Engineer: An aspartate on a helix of the target, a RidA family protein from Alphaproteobacteria, stands out for having all three CDRs of our nanobody gathered around it.

The target sequence is MTVHLSPYARNNEVVFTSGQGGFNEQGLIQGDIAEQTVRTLRCIEKLLAESDLTLADVGKTTVWLARAEDFAAFNSAYADVFGNHKPARTTVVSGLVVAGGLVEIEAIAWKHAVADAGTSKHG

The starting nanobody is QVQLQESGGGLEQPGGSLRLSCATSGVSEGLIAVGWYRQAPGKQRELVATFRLVTWKEYADFVEGRFTISRDNAKNTVYLQMNGLRPEDTAVYYCHAREYNSESYRFENYWGQGTQVTVSS

Computed backbone of the complex, before any changes:
Amino acid sequence: MTVHLSPYARNNEVVFTSGQGGFNEQGLIQGDIAEQTVRTLRCIEKLLAESDLTLADVGKTTVWLARAEDFAAFNSAYADVFGNHKPARTTVVSGLVVAGGLVEIEAIAWKHAVADAGTSKHG
Amino acid sequence: QVQLQESGGGLEQPGGSLRLSCATSGVSEGLIAVGWYRQAPGKQRELVATFRLVTWKEYADFVEGRFTISRDNAKNTVYLQMNGLRPEDTAVYYCHAREYNSESYRFENYWGQGTQVTVSS
Repeated sequence: MTVHLSPYARNNEVVFTSGQGGFNEQGLIQGDIAEQTVRTLRCIEKLLAESDLTLADVGKTTVWLARAEDFAAFNSAYADVFGNHKPARTTVVSGLVVAGGLVEIEAIAWKHAVADAGTSKHG
Repeated sequence: QVQLQESGGGLEQPGGSLRLSCATSGVSEGLIAVGWYRQAPGKQRELVATFRLVTWKEYADFVEGRFTISRDNAKNTVYLQMNGLRPEDTAVYYCHAREYNSESYRFENYWGQGTQVTVSS
């Protein structure tokens, strides 16, 4: 079955990814919610790298969880990956299309102008 | 199991340079971070630089552009290039990895044995 989508789209310097799942290198979704979360974010990282972006450039994520009880473990894995970077985020519970999938994430990212070390910052 | 082996420490003059290496093995797709921490005598271990996942580099504020983290994935090695060394950089430098372990259902931290960096005062 062919799906009508691109893995990401770019408008100027803004990148929108399609929803990503926790596919491993063999193309299978395996593992618990924490493992799938880390893999999903790694997939997003790979897509962003094609536009010379990293997860640090993510401004917004949207997260679909298959089960509400997975929220805490999902959130812990997600926070571990992002560290002190806190994108805007929507998290909801929804049925997922891919069998075995516990989480799906899409991201919006863009390159920010980074002030050099001598530049004063005001927020 | 993740194993980390540091090398490259030593004695250096202020303003000098050293390159640390960390050979990694046993790393899975659950890897969240790999990088460098340091600990001076009597102080707590503190972050120096790390990769988050594969491409995102994060540095502690005290690095001030003097150190650069890099990696060679073909050799499973993470490097810390330290330039502009200062006496306050004297510490044991540890390679660190953080990983979600799907068999134990826990986030785990792994540490190397450490390599001493000494910058004369």

How do the two fit together?

Analyst: The structures and binding verdicts here are all computed predictions, with nothing measured. Numbering runs sequentially along each chain, without an antibody scheme. That aspartate is the target's D80, in a mostly helical site that mixes charged and nonpolar residues. The binder's CDR1 lies by target V38, R39 and R42, CDR2 runs from E45 to H85, and CDR3 spans D32 to D80. Each trial is compared with the reference, the best design so far, which is initially the starting nanobody.

Engineer: What happens in the first trial, with R52Y in CDR2 and Y100G in CDR3?

Analyst: The model makes this variant far less likely to bind. Binder R52 had hydrogen-bonded to the backbone of target D80, while Y100 had hydrogen-bonded to target D32 and rested against D32, A34 and E35. No reliable pose emerges, and the loss cannot be divided between the two mutations.

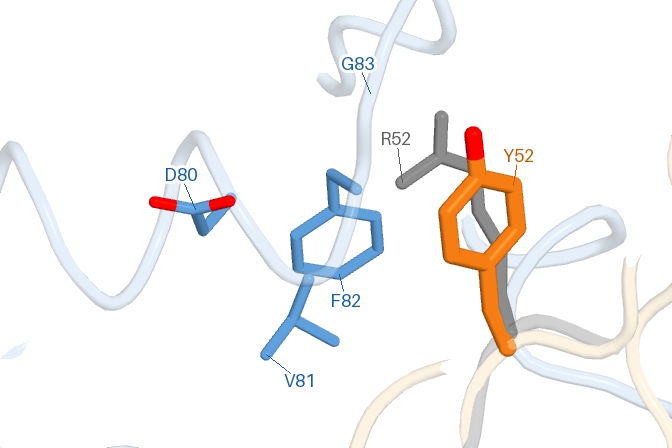
R52Y, laid onto the earlier pose near target D80 and V81, with the old side chain gray, the new one orange and target residues blue. Dashes in these pictures mark polar contacts in a single prediction; the text follows the consensus of the predictions, so the two can differ.

Engineer: How does L53G, in CDR2, fare?

Analyst: Binding becomes much less likely, by the model. The leucine nestles among target L41, R42, E45 and V81, bridging two helices. Glycine offers no side chain to fill that space and makes the loop more flexible, either of which could explain why no dependable pose remains.

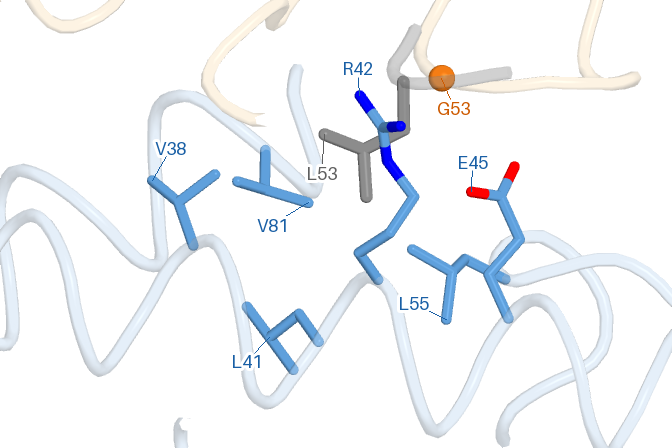
L53G beside target L41, R42, E45 and V81.

Engineer: And R52S by itself?

Analyst: It is predicted to be far less likely to bind, and the model cannot place it with confidence. Serine can donate a hydrogen bond, but it is probably too short to reach the backbone of target D80 as arginine does.

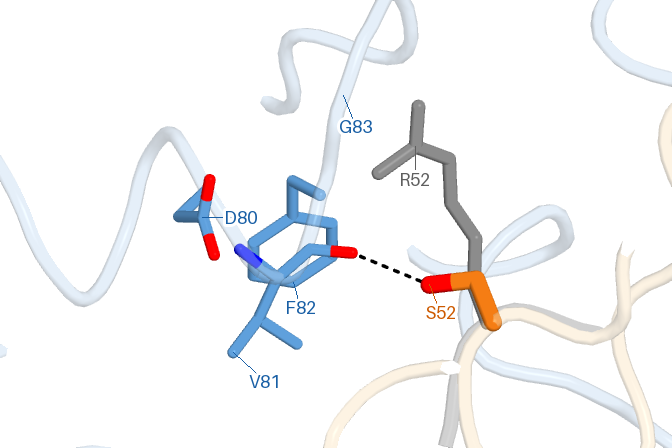
R52S near target D80, V81 and F82.

Engineer: What about V54I in CDR2 together with F107G in CDR3?

Analyst: The predicted chance of binding falls sharply. Binder V54 had bonded to target E45 through its backbone, which isoleucine could in principle also do. F107 had covered target A77 and D80, so losing its ring is a plausible cause, but without a trustworthy pose or separate mutations that stays a guess.

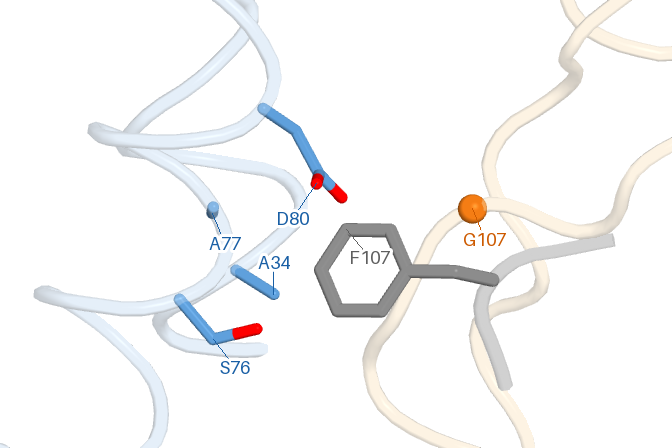
F107G near target A77 and D80.

Engineer: Next come E29D in CDR1 and Y105H in CDR3. What do they do?

Analyst: Together they make the nanobody more likely to bind, by the model. Binder E29 formed a salt bridge with target R39 but also pressed against the like-charged E25. The shorter D29 keeps the bridge, leaves E25 and adds a backbone hydrogen bond to R42. H105 hydrogen-bonds to target D32, where tyrosine only made packing contact, and binder S102 now touches E35. Either mutation could be responsible, and both enter the reference.

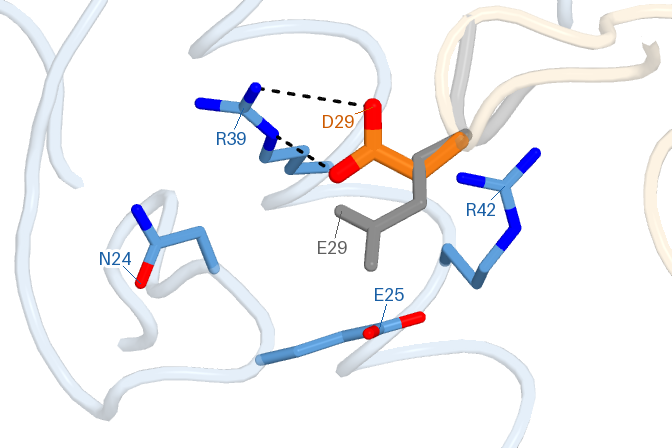
E29D among target E25, R39 and R42.

Engineer: Where does K57H, in CDR2, leave us?

Analyst: With a design the model finds far less likely to bind. Neither lysine nor histidine holds a lasting contact with the target. Binder R52 loses a hydrogen bond it makes in the reference to the backbone of target V81, but that hardly explains so large a drop.

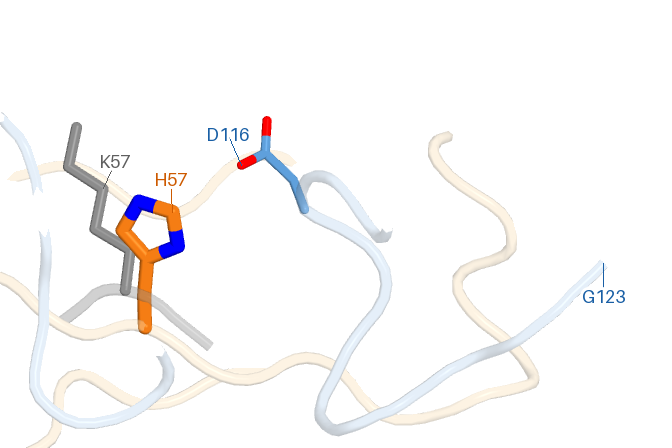
K57H with target D116 and G123.

Engineer: What does R52Y do alone on this reference?

Analyst: By the model, binding is much less likely. Arginine reaches the backbone of both target D80 and V81 here, whereas tyrosine yields no credible pose. Since small serine and bulky tyrosine both lose out, the need seems to be for a long, positive side chain with several hydrogen-bond donors.

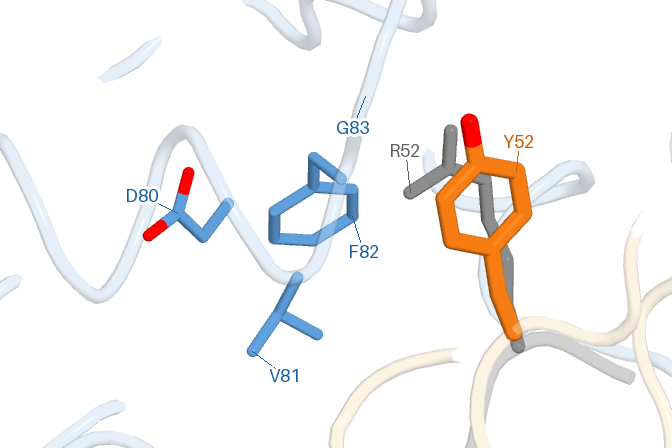
R52Y near target D80, V81, F82 and G83.

Engineer: How about I32T in CDR1?

Analyst: This one is more likely to bind, the model says. Isoleucine lay against target V38, D80 and V81. Threonine keeps the V38 contact and hydrogen-bonds to D80, so its mix of methyl and hydroxyl appears to suit a spot between a nonpolar residue and an acid. Binder F107 also reaches V38, although R52 gives up its bond to V81. T32 joins the reference.

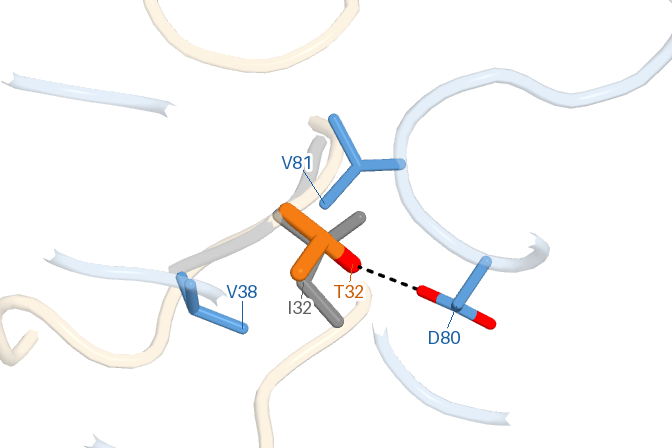
I32T beside target V38, D80 and V81.

Engineer: Suppose R52H is paired with Y100K?

Analyst: The pair leaves the nanobody far less likely to bind in the prediction, with no settled pose. Histidine lacks the reach arginine uses to bond with the target's D80 backbone. Lysine might seem suited to the acidic target D32 and E35, but it sacrifices the ring that lay across them. Y100 has changed only alongside R52, so its own contribution is unresolved.

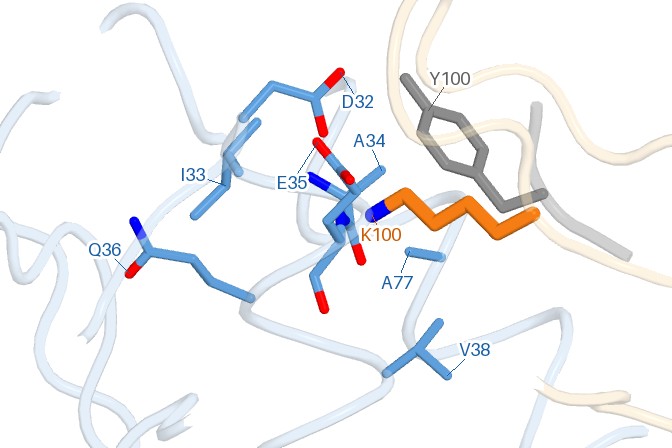
Y100K, laid onto the earlier pose, near target D32, A34 and E35.

Engineer: What comes of G30S in CDR1 with S102A in CDR3?

Analyst: The modelled likelihood of binding is about the same. Glycine only grazed target V38 and R42, and serine just brushes E35 and V38. Alanine at 102 leans on E35 as serine did. Little changes at the interface, and neither mutation is kept.

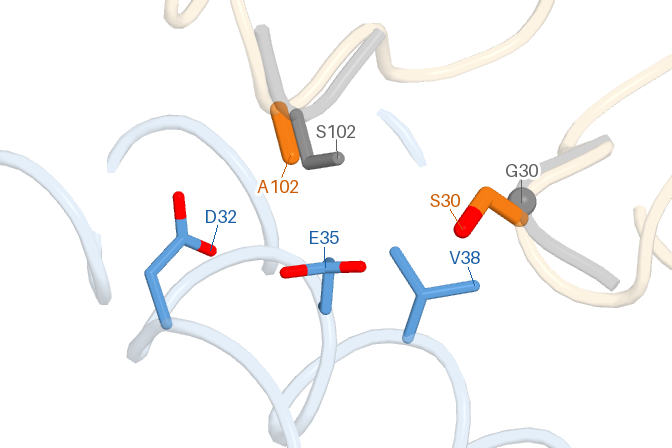
G30S and S102A near target D32, E35 and V38.

Engineer: And G30L?

Analyst: The model rates it more likely to bind. Leucine settles against target E35, V38 and R39, probably covering helix surface that glycine and serine are too small to fill. Binder S102 switches from touching E35 to hydrogen-bonding with it, while D29 loses its backbone bond to R42. The reference now carries L30.

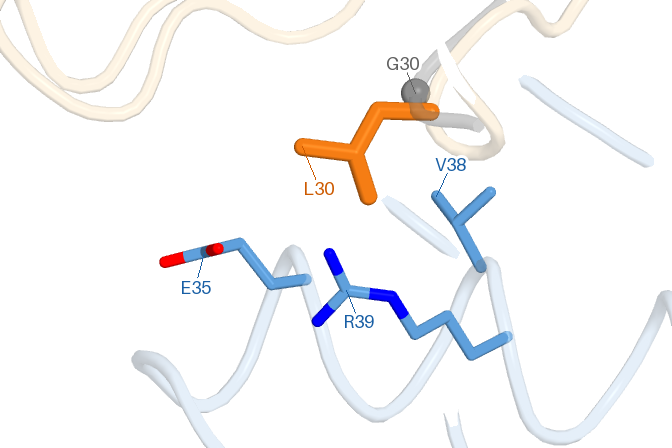
G30L beside target E35, V38 and R39.

Engineer: What is the effect of K57R?

Analyst: Binding is predicted to be about as likely as before, so lysine stays. Arginine makes no persistent target contact either. Given the histidine result, a long, positive side chain may matter here indirectly, but the contacts do not show how.

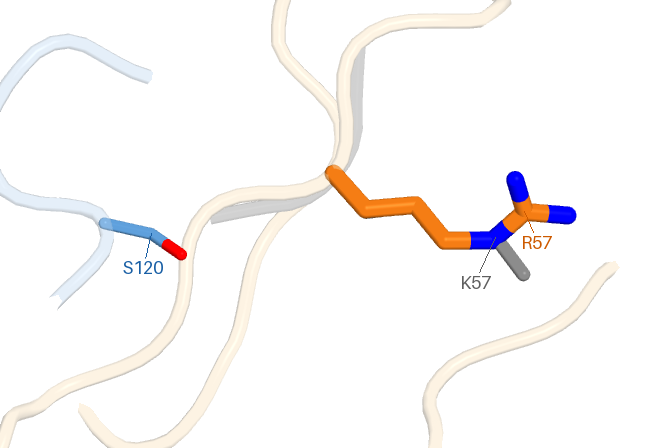
K57R with target S120.

Engineer: How does R98G, in CDR3, turn out?

Analyst: Far less likely to bind, according to the model. Arginine lay against target D80 and formed a salt bridge with it. Glycine has no stable contact and the nanobody adopts a different pose, suggesting that this charge pair helps fix its orientation.

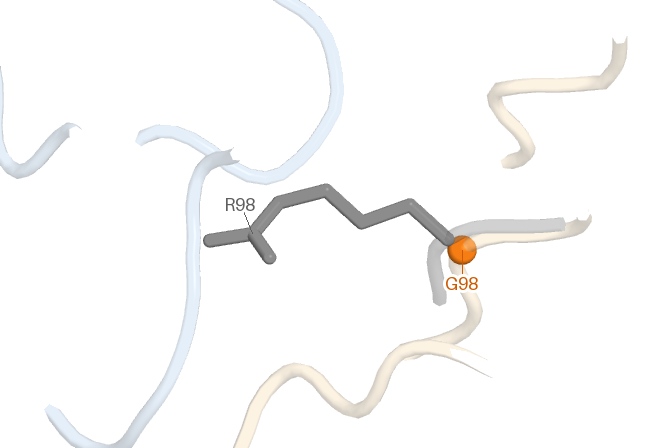
R98G, with the old binder laid onto the new pose and no target residue close enough to draw.

Engineer: And if the mutation is F107M?

Analyst: The model finds it neither more nor less likely to bind. Methionine keeps the contacts with target A77 and D80 but misses V38, and binder S102 reverts from bonding with E35 to touching it. A sizeable nonpolar side chain seems sufficient without a ring. The reference retains F107.

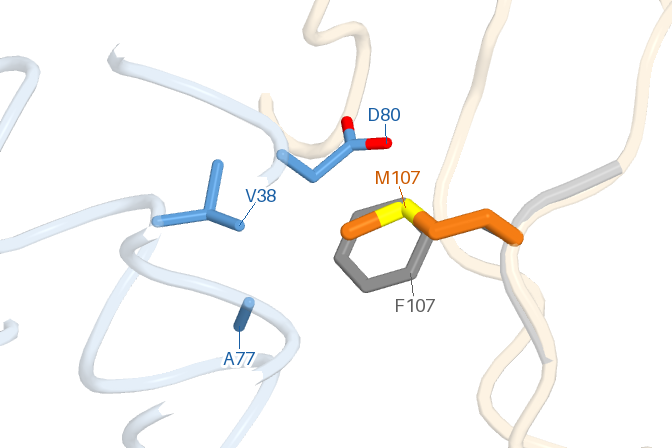
F107M near target V38, A77 and D80.

Engineer: What does L30D bring?

Analyst: A steep fall in the modelled likelihood of binding. Aspartate gains a salt bridge with target R39, but sits near the like-charged E35 and abandons leucine's packing. Binder D29 loses its own bridge to R39, though it regains the backbone bond to R42, and S102 loses its bond to E35. The new acid apparently displaces an existing charge pair while adding repulsion.

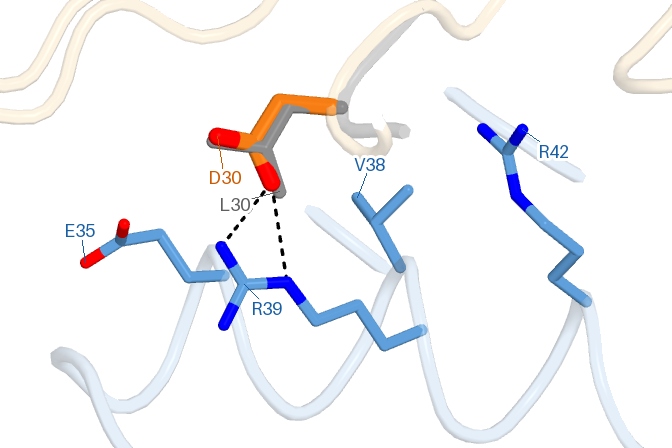
L30D among target E35, V38, R39 and R42.

Engineer: What about L30F combined with W56G in CDR2?

Analyst: That variant is much less likely to bind, by the model, and has no convincing pose. Binder W56 had spread across target L55, A56, F82 and H85, a broad contact that glycine cannot supply. Phenylalanine might also crowd the space leucine filled by target V38, so neither mutation can be blamed alone.

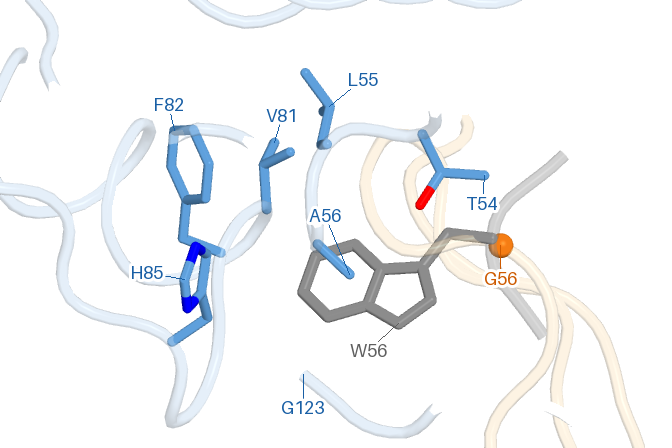
W56G, laid onto the earlier pose, near target L55, A56, F82 and H85.

Engineer: How does the model treat T55P, in CDR2?

Analyst: As far less likely to bind. Threonine gripped target E45 with both backbone and side-chain hydrogen bonds. Proline has neither an amide hydrogen nor a hydroxyl, and only touches target T54. Binder V54 also loses its bond to E45 and L53 its contact with L41, so the disruption seems to spread along the loop. D29 recovers its backbone bond to R42, evidently too little to compensate.

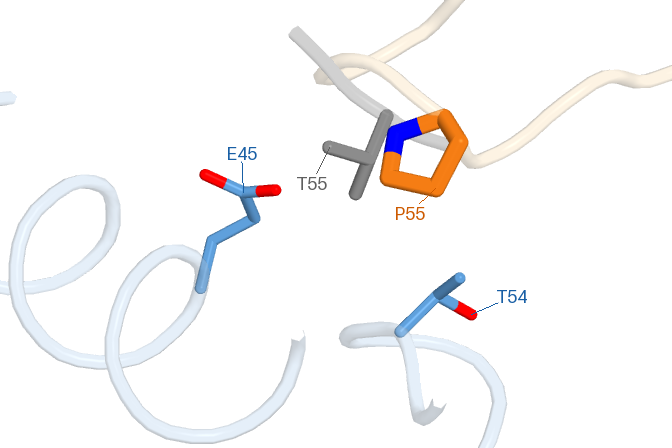
T55P near target E45 and T54.

Engineer: And D29F?

Analyst: It is less likely to bind in the prediction, though the drop is moderate. Phenylalanine touches target E25 and makes a backbone bond to R42, but forfeits the R39 salt bridge, and binder S102 loses its bond to E35. That suggests an acid serves better than a ring beside these arginines.

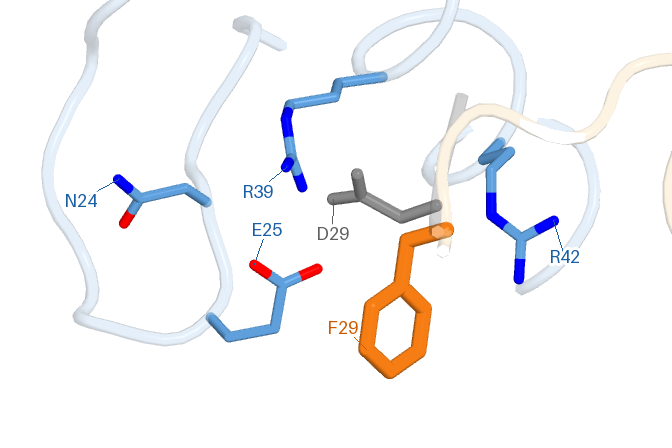
D29F among target E25, R39 and R42.

Engineer: Which design comes out best overall?

Analyst: The one carrying E29D, G30L, I32T and Y105H. By the model it is far more likely to bind than the starting nanobody, and its predicted interface is confident.

Its sequence is QVQLQESGGGLEQPGGSLRLSCATSGVSDLLTAVGWYRQAPGKQRELVATFRLVTWKEYADFVEGRFTISRDNAKNTVYLQMNGLRPEDTAVYYCHAREYNSESHRFENYWGQGTQVTVSS

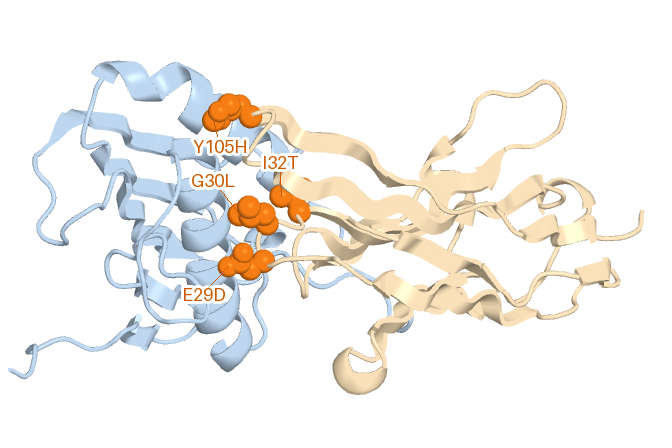
The final complex, with the target pale blue, the binder pale orange and side chains that differ from the start as orange spheres.

Engineer: So what does this target want from a binder?

Analyst: The predictions favor surrounding target D80 with polar partners: binder R98 for a salt bridge, T32 for a hydrogen bond, and R52 for the backbone there and at V81. Target E45 suits the backbone donors of binder V54 and T55, plus the threonine hydroxyl, while target R39 suits an acid at binder position 29.

They also favor nonpolar bulk: binder L53 between the helices, L30 over target V38, and phenylalanine or methionine at 107. Binder W56 covers the patch around target F82, and Y100 and H105 bond to target D32, though none of those three is tested alone.

The changes to avoid, by the model, are replacing R52, putting glycine at 53 or 98, proline at 55, histidine at 57 or phenylalanine at 29, and adding a second acid at 30, next to the target's E35.